# Interface swaps in an antibody Fv against a UBC core domain protein

The target is a UBC core domain-containing protein from Dikarya, possibly a single domain of it.

Target sequence: MALSLVLGTLRIECGDNYPDVPPVISFVSKVNLSFVGPNGKVDPMKLPVLANWIPASTLETILVHMRREMAGAHNRKLPQPPEGSVY

Starting Fv: VH: QVQLVQSGAEVRKPGASVKVSCKASGDSFSSLAFSWVRQAPGQGLEWMGGILPILEMTNYAQAFQGRVTITANESTSTAYMELSSLRSEDTAIYYCARRRSLLSGLKYWGAGTLVTVSS VL: DIQMTQSPSTLSASIGDRVTITCRASEGINNMLAWYQQKPGKAPKLLIYKASTLDSGAPSRFSGSGSGTDFTLTISSLQPDDFATYYCQQLVVFPSTFGGGTKLEIK

Computed backbone of the complex, before any changes:
């Protein structure tokens, strides 16, 4: 049975093949980030921990990598949607 | 070995505010979700709100109607809960608690902070 | 919000009994359910997470089962140390609501 989590504005879906395949990650609140698509899903090809997924990786490792990407100059420059907007 | 150390007991009058702290030691502070849970005398556990410090994400139970503010300071490994517009019904023990991992339950608990609201 | 309903609210049992406590969610929570034990004057102690995974600090006589909306905590042979109040909690969505508790009294 697949597992899913909603943590504030972040949704984490661990499918039946997790941890052999990475989880699907999406934002509930609208964000403008280089690794997040127009529907709020994190593009696994744009977040290295997901693109190079290994089964020993943890969900916490994903969060660490996301913060690192969010702190990058490219993402810090992006205008963000109004607070409270959702997909 | 994770320890959560909470600030001491507080007495307040109705209408005031209280801020309780929870200092974490041991594991990484930022990547793990913290919860604030209260328990009124003789009553059950009530989840108040939580924070994921690494992404600065918070969520609050509707029962507190905008009266609660949860924050964190990564440099001091400390989470805070502020409850405003206090009522006598807010007399309770306030716990901070933390998951061991994002898929686990609340493994680590503080000893609790008694907040007494009396006129 | 997801409501968590525990039953019974109070349970009396004898040492050696098999004890069962139930928890029902108002909507599906997959297996994201935890069980806690709380003794008077103490913080809750995690027993079970992900519905059936025994926490390393919990005695092996405790077990959990269920998925979706209906969950069970079982104590296979009740011991004196098991006198306490037990809570379930869903951890699938915020607010991460608790059940109302089950007070277990030893006869």
């Amino acid at each position: 049975m697949a597992l899913s989590l909603v943590l504030g504005t972040l949704r984490i879906e661990c499918g039946d093949n997790y941890p052999d395949v990475p989880p699907v990650i999406s934002f509930v609140s609208k964000v403008n980030l280089s690794f997040v698509g127009p529907n709020g899903k994190v593009d696994p090809m744009k977040l290295p921990v997901l693109a190079n997924w290994i089964p020993a990786s943890t969900l916490e490792t994903i969060l660490v990598h996301m913060r690192r990407e969010m702190a990058g100059a490219h993402n810090r420059k992006l205008p963000q949607p109004p607070e409270g907007s959702v997909y | 070995q994770v320890q959560l150390v909470q600030s001491g007991a507080e007495v307040r009058k109705p209408g005031a505010s209280v801020k309780v702290s929870c200092k974490a030691s041991g594991d990484s502070f930022s990547s793990l979700a913290f919860s604030w849970v209260r328990q009124a005398p003789g009553q059950g556990l009530e989840w108040m709100g939580g924070i994921l410090p690494i992404l600065e994400m918070t969520n609050y139970a509707q029962a507190f109607q905008g009266r609660v503010t949860i924050t964190a300071n990564e440099s001091t490994s400390t989470a805070y809960m502020e409850l405003s517009s206090l009522r006598s019904e807010d007399t309770a023990i306030y716990y901070c608690a933390r998951r061991r991992s994002l898929l686990s339950g609340l493994k680590y608990w503080g000893a609790g902070t008694l907040v007494t609201v009396s006129s | 919000d997801i409501q968590m309903t525990q039953s019974p609210s109070t349970l009396s049992a004898s040492i050696g009994d098999r004890v069962t406590i139930t928890c029902r969610a108002s909507e599906g929570i997959n297996n994201m359910l935890a069980w806690y034990q709380q003794k008077p004057g103490k913080a809750p102690k995690l027993l079970i997470y992900k519905a059936s995974t025994l926490d390393s600090g919990a005695p092996s006589r405790f077990s959990g089962s269920g998925s979706g909306t209906d969950f069970t905590l079982t104590i296979s042979s009740l011991q004196p140390d098991d006198f306490a109040t037990y809570y379930c909690q869903q951890l699938v969505v915020f607010p991460s609501t608790f059940g109302g508790g089950t007070k277990l009294e030893i006869k």

All structures and binding effects here are computational predictions, not measurements.

## CDR-H3 and its neighbouring loops

The first mutant is H:K107E, in CDR-H3 (H: and L: mark the binder's heavy and light chains, target residues are unprefixed, and each chain is numbered sequentially). The starting Fv has no reliable placement on the target, so the contacts of H:Lys107 are unknown. Per the model, the swap probably enhances recognition greatly, and the mutant becomes the parent. H:Glu107 makes no lasting target contact, so the charge reversal may act indirectly, through loop shape or overall charge.

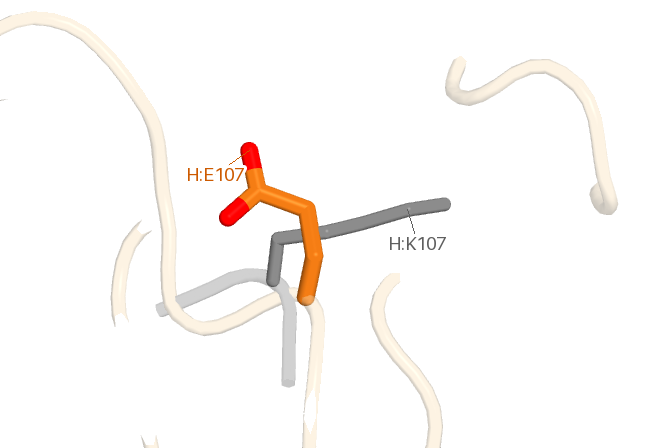
H:K107E, with the old side chain gray and the new orange; target residues, blue in close-ups, are too distant to appear here. The close-ups each come from a single predicted structure, whose polar contacts are dashed; the text goes by what most predictions agree on, which may be fewer bonds.

In H:S101G + L:L91F + L:F94L, the first two original residues graze Glu60 and Leu5 respectively, while L:Phe94 rests against Leu7 and hydrogen-bonds to Val6, backbone to backbone. Predicted affinity comes out far behind the parent's. The complex no longer settles into a clear arrangement. A looser CDR-H3 or a repacked CDR-L3 could be responsible.

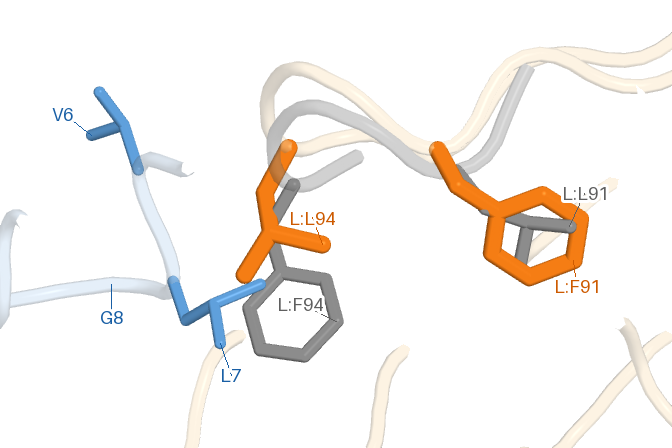
L:F94L + L:L91F overlaid on the parent's pose, with Val6, Leu7 and Gly8.

H:I54W + H:L103V + L:N30W spans three loops. H:Ile54 lies against helical Leu63, Val64 and Arg67, H:Leu103 meets Leu59, and L:Asn30 touches Leu3 and hydrogen-bonds to the Ala2 backbone. The combination is predicted to weaken binding sharply. No dependable pose emerges; the tryptophans may be too bulky, or valine too short.

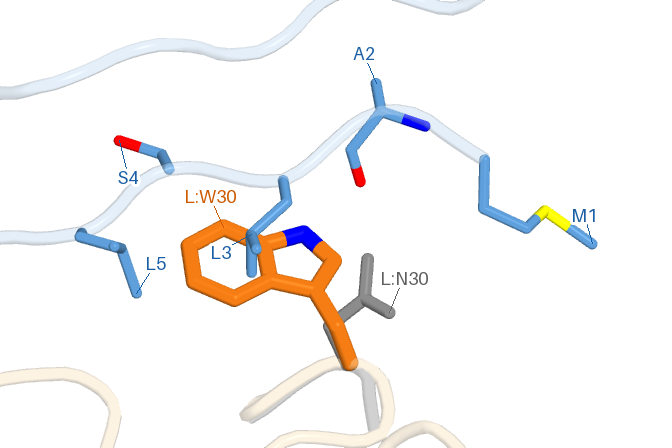
L:N30W overlaid on the parent's pose, beside Met1 through Leu5.

H:L52D + H:L102I + H:L103A replaces three leucines. H:Leu52 brushes Leu7, H:Leu103 meets Leu59, and H:Leu102 sits among Leu7, Leu59 and Glu60. Per the model, recognition probably suffers severely. The Fv's placement becomes uncertain, plausibly because a hydrophobic patch loses coverage and gains a charged neighbour.

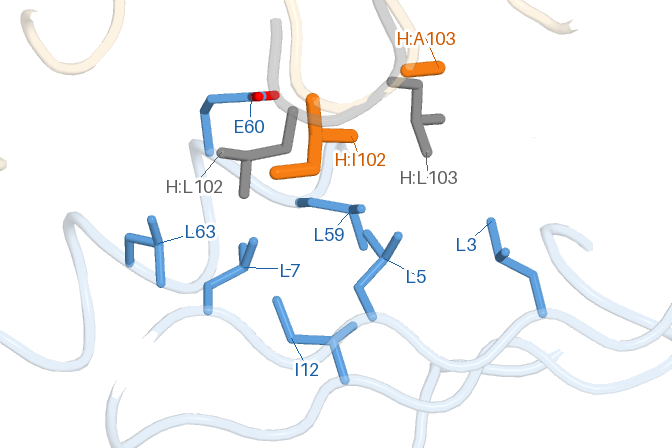
H:L102I + H:L103A overlaid on the parent's pose, near Leu5, Leu7, Leu59, Glu60 and Leu63.

## CDR-L3 at the target strand

H:L103R + L:V92K changes the heavy-chain leucine beside Leu59, along with L:Val92, which leans on Leu5 and pairs its backbone with Val6. Computed affinity falls far behind the parent's. No trustworthy contacts can be assigned, but long cationic side chains probably suit these leucine surfaces poorly.

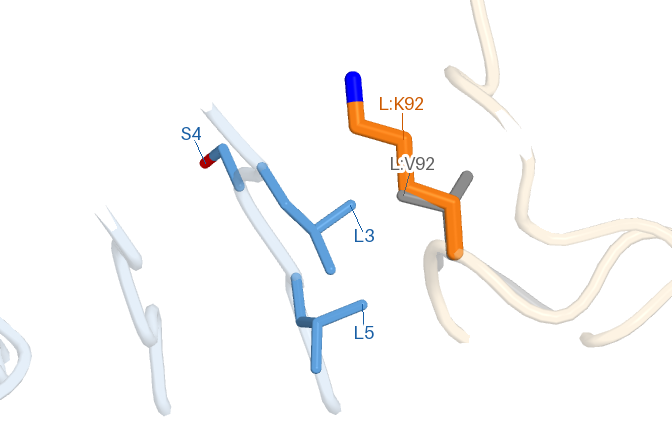
L:V92K overlaid on the parent's pose, with Leu3, Ser4 and Leu5.

L:V92T alone trades a methyl for a hydroxyl on the valine that touches Leu5. It is predicted to weaken binding. L:Thr92 keeps the Val6 pairing and hydrogen-bonds to the Ser4 backbone, but leaves Leu5. Elsewhere, L:Asn30 loses Ala2 and L:Met32 loses Leu3, while H:Leu103 gains Leu3 and H:Leu55 gains Met66. In this parent, the gains apparently do not repay the losses.

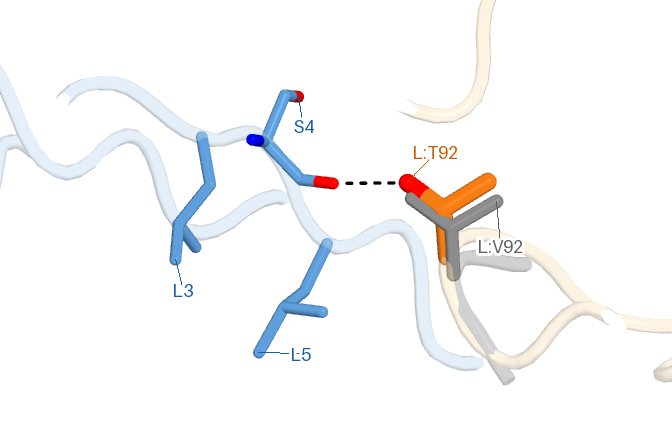
L:V92T beside Leu3, Ser4 and Leu5.

## Heavy-chain loops at the target helix

H:I54Y + L:F94E alters the isoleucine on Leu63, Val64 and Arg67 and the phenylalanine on Leu7. Per the model, it probably impairs recognition. H:Tyr54 keeps Val64 and hydrogen-bonds through its backbone to Arg67, but loses Leu63. L:Glu94 retains Val6 and Leu7 and bonds to the Gly8 backbone. Meanwhile, H:Leu102 releases Glu60 and H:Leu103 releases Leu59, suggesting that a loosened hold on the helix outweighs the new hydrogen bonds.

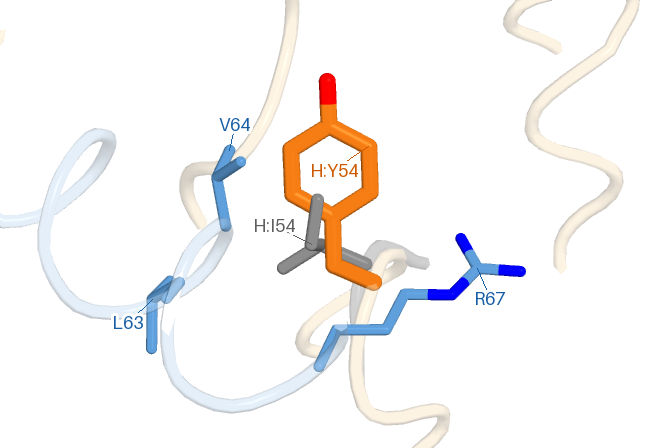
H:I54Y with Leu63, Val64 and Arg67.

In H:L55Y + H:S101N + L:L91Y, the original H:Leu55 lies against Arg67 and Met70, while the other two residues only skim Glu60 and Leu5. Modelled affinity comes out far behind the parent's. The pose is unresolved; all three side chains grow, so crowding is plausible, though this mutant cannot locate it.

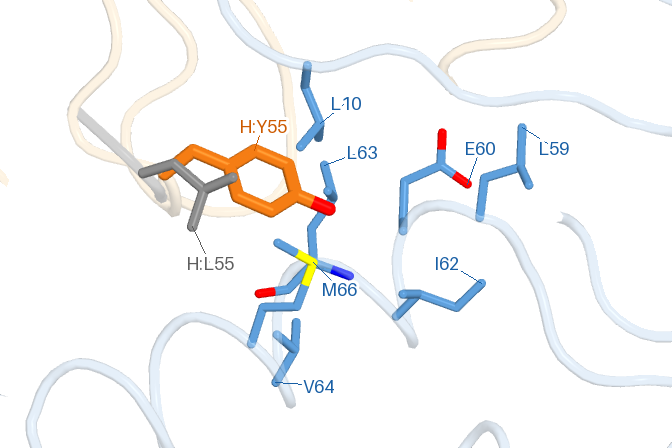
H:L55Y overlaid on the parent's pose, near Leu10, Ile62, Leu63 and Met66.

H:P53L + H:L55F changes that same leucine on Arg67 and Met70, plus a proline with no persistent target contact. It is predicted to have little effect on binding, so the parent stays. H:Leu53 remains off the interface, while H:Phe55 gives up Arg67 and nestles among Leu10, Leu63, Met66 and Met70, apparently an even exchange of packing.

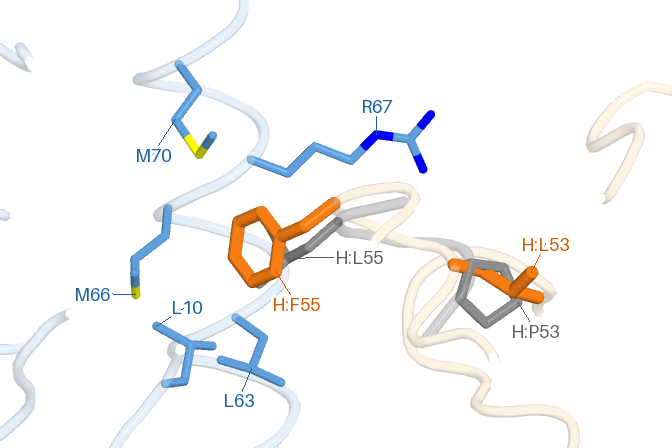
H:P53L + H:L55F with Leu10, Leu63, Met66, Arg67 and Met70.

H:L102N puts an amide in place of the leucine that contacts Leu7, Leu59 and Glu60, and whose backbone hydrogen-bonds to Glu60. Per the model, it probably impairs recognition severely. This swap alone leaves the pose undefined, suggesting that a nonpolar side chain is needed where the target's strand meets its helix.

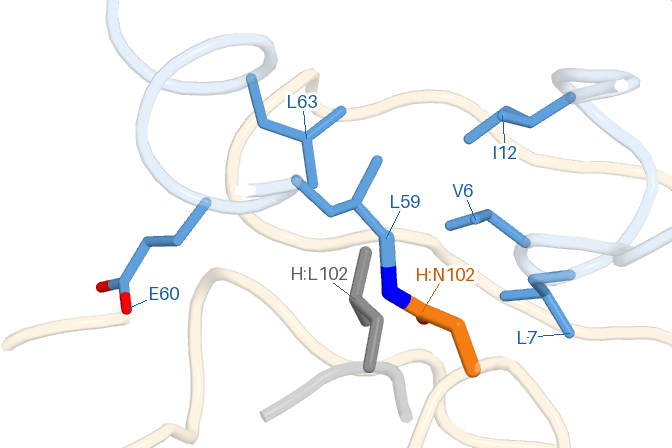
H:L102N with Leu7, Ile12, Leu59, Glu60 and Leu63.

## CDR-L1, CDR-H1 and adjoining loops

H:L32T + L:N30F + L:V92T replaces a leucine with no stable target contact, the asparagine on Ala2 and Leu3, and the valine on Leu5 and Val6. Predicted affinity comes out ahead, and all three swaps enter the parent. L:Phe30 lies over Leu3 and Ser4, L:Thr92 again bonds to the Ser4 and Val6 backbones, and H:Thr32 stays clear. Leu3 gains H:Leu103 and loses L:Met32. Since L:V92T alone is unfavourable, the benefit probably depends on one or both companions.

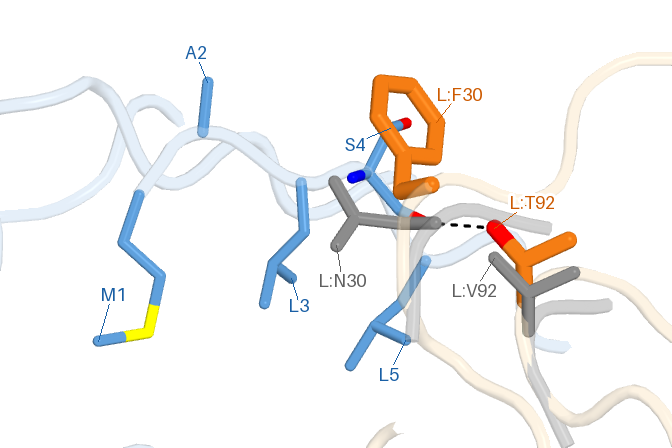
L:N30F + L:V92T beside Met1 through Leu5.

L:F30Y adds a hydroxyl to the ring covering Leu3 and Ser4. It is expected to have essentially no effect on binding, and is not kept. L:Tyr30 touches the same residues, so the ring probably supplies the useful surface.

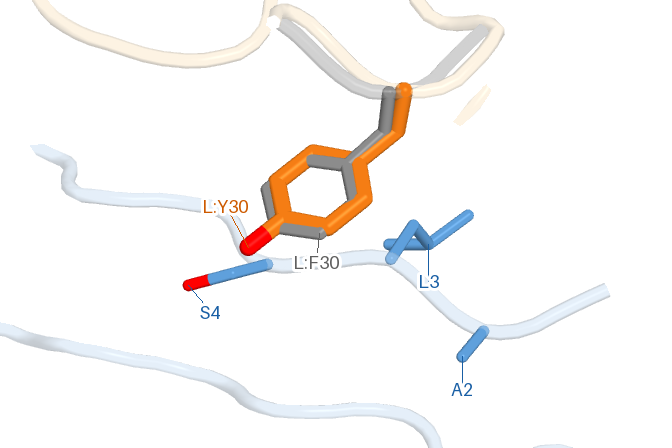
L:F30Y with Ala2, Leu3 and Ser4.

H:S31T adds a methyl to the serine against Glu60. Per the model, it probably leaves recognition intact, and the parent is unchanged. H:Thr31 still meets Glu60, and L:Met32 regains Leu3. Either small polar residue seems adequate.

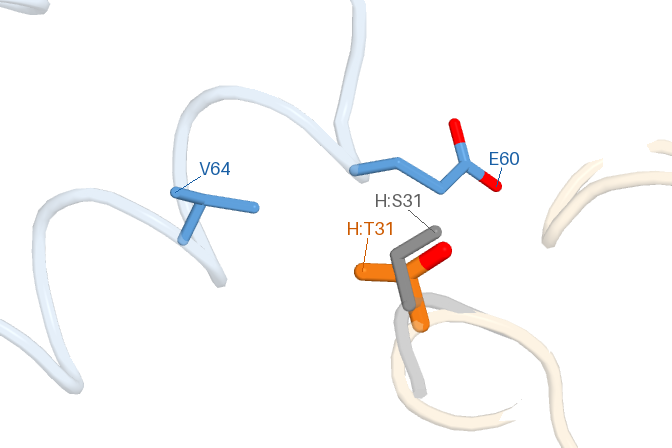
H:S31T with Glu60 and Val64.

H:L55Y now comes alone, replacing a leucine that rests on Arg67 in this parent. Computed affinity comes out far behind. No credible pose remains. Because phenylalanine is tolerated here, albeit alongside H:P53L in an earlier parent, burying the hydroxyl is a likelier problem than ring size.

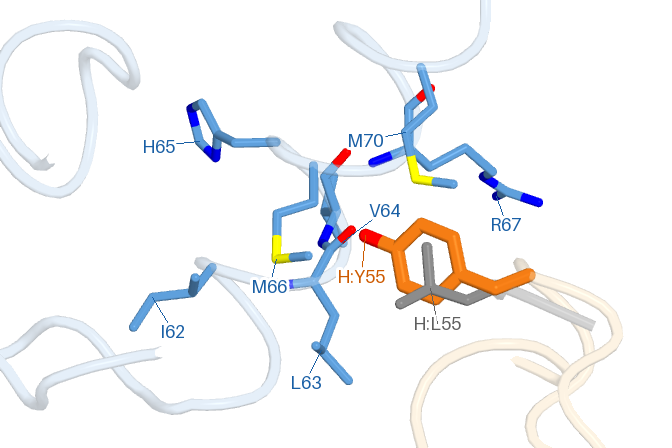
H:L55Y overlaid on the parent's pose, near Leu63, Met66, Arg67 and Met70.

H:A33T + H:L106D changes residues in CDR-H1 and CDR-H3, neither in steady contact with the target. It is predicted to improve binding, and both swaps are kept. H:Thr33 reaches Leu7 as H:Leu102 lets go of it, H:Leu103 gains Leu5, and L:Met32 regains Leu3. H:Asp106 stays off the interface. Threonine may fill space that alanine leaves empty, and aspartate may act indirectly like its neighbour H:Glu107, but their contributions cannot be separated.

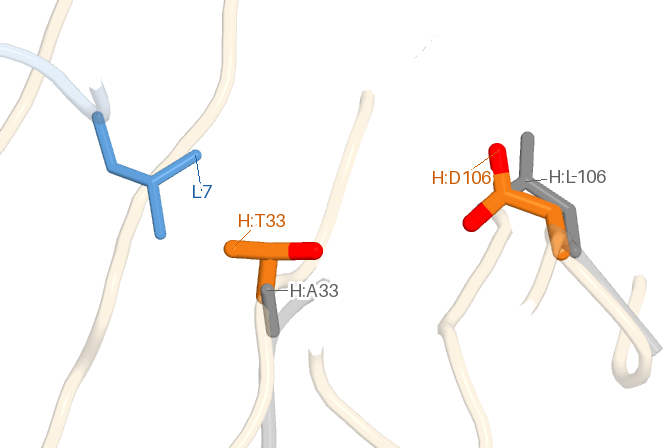
H:A33T + H:L106D with Leu7.

## The whole interface

The best design carries H:L32T + H:A33T + H:L106D + H:K107E + L:N30F + L:V92T. Its modelled interface is well defined, and its predicted binding far exceeds that of the starting Fv.

Final Fv: VH: QVQLVQSGAEVRKPGASVKVSCKASGDSFSSTTFSWVRQAPGQGLEWMGGILPILEMTNYAQAFQGRVTITANESTSTAYMELSSLRSEDTAIYYCARRRSLLSGDEYWGAGTLVTVSS VL: DIQMTQSPSTLSASIGDRVTITCRASEGIFNMLAWYQQKPGKAPKLLIYKASTLDSGAPSRFSGSGSGTDFTLTISSLQPDDFATYYCQQLTVFPSTFGGGTKLEIK

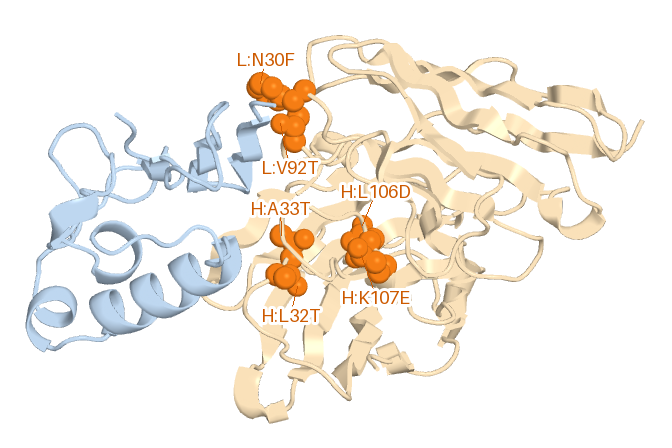
The final complex, with the target pale blue, the binder pale orange and the changed side chains as orange spheres.

The predictions favor a largely hydrophobic binder surface spanning the Leu3–Leu7 strand and the Leu59–Met70 helix. At its centre they favor leucines: H:Leu102 on Leu59, Glu60 and Leu63, and H:Leu103, only ever changed in combination, on Leu3, Leu5 and Leu59.

Along the helix, they favor nonpolar H:Leu52, H:Ile54 and H:Leu55, with phenylalanine apparently acceptable at the last. Around these, H:Met57 covers Thr9, Leu10 and Phe27, small polar H:Ser31 and H:Thr32 meet Glu60, and framework H:Glu74 forms a salt bridge with Arg67.

Along the strand, they favor backbone pairing of L:Thr92 and L:Phe94 with Val6, an aromatic ring at L:30, and packing on Leu7 by L:Phe94 and H:Thr33. Away from direct contact, they favor glutamate over lysine at H:107, and possibly aspartate at H:106.

They argue against asparagine at H:102 and tyrosine at H:55 and, less certainly, against charges or several enlarged side chains facing the target's leucines. Extra hydrogen bonds at the expense of existing packing are not favored on their own.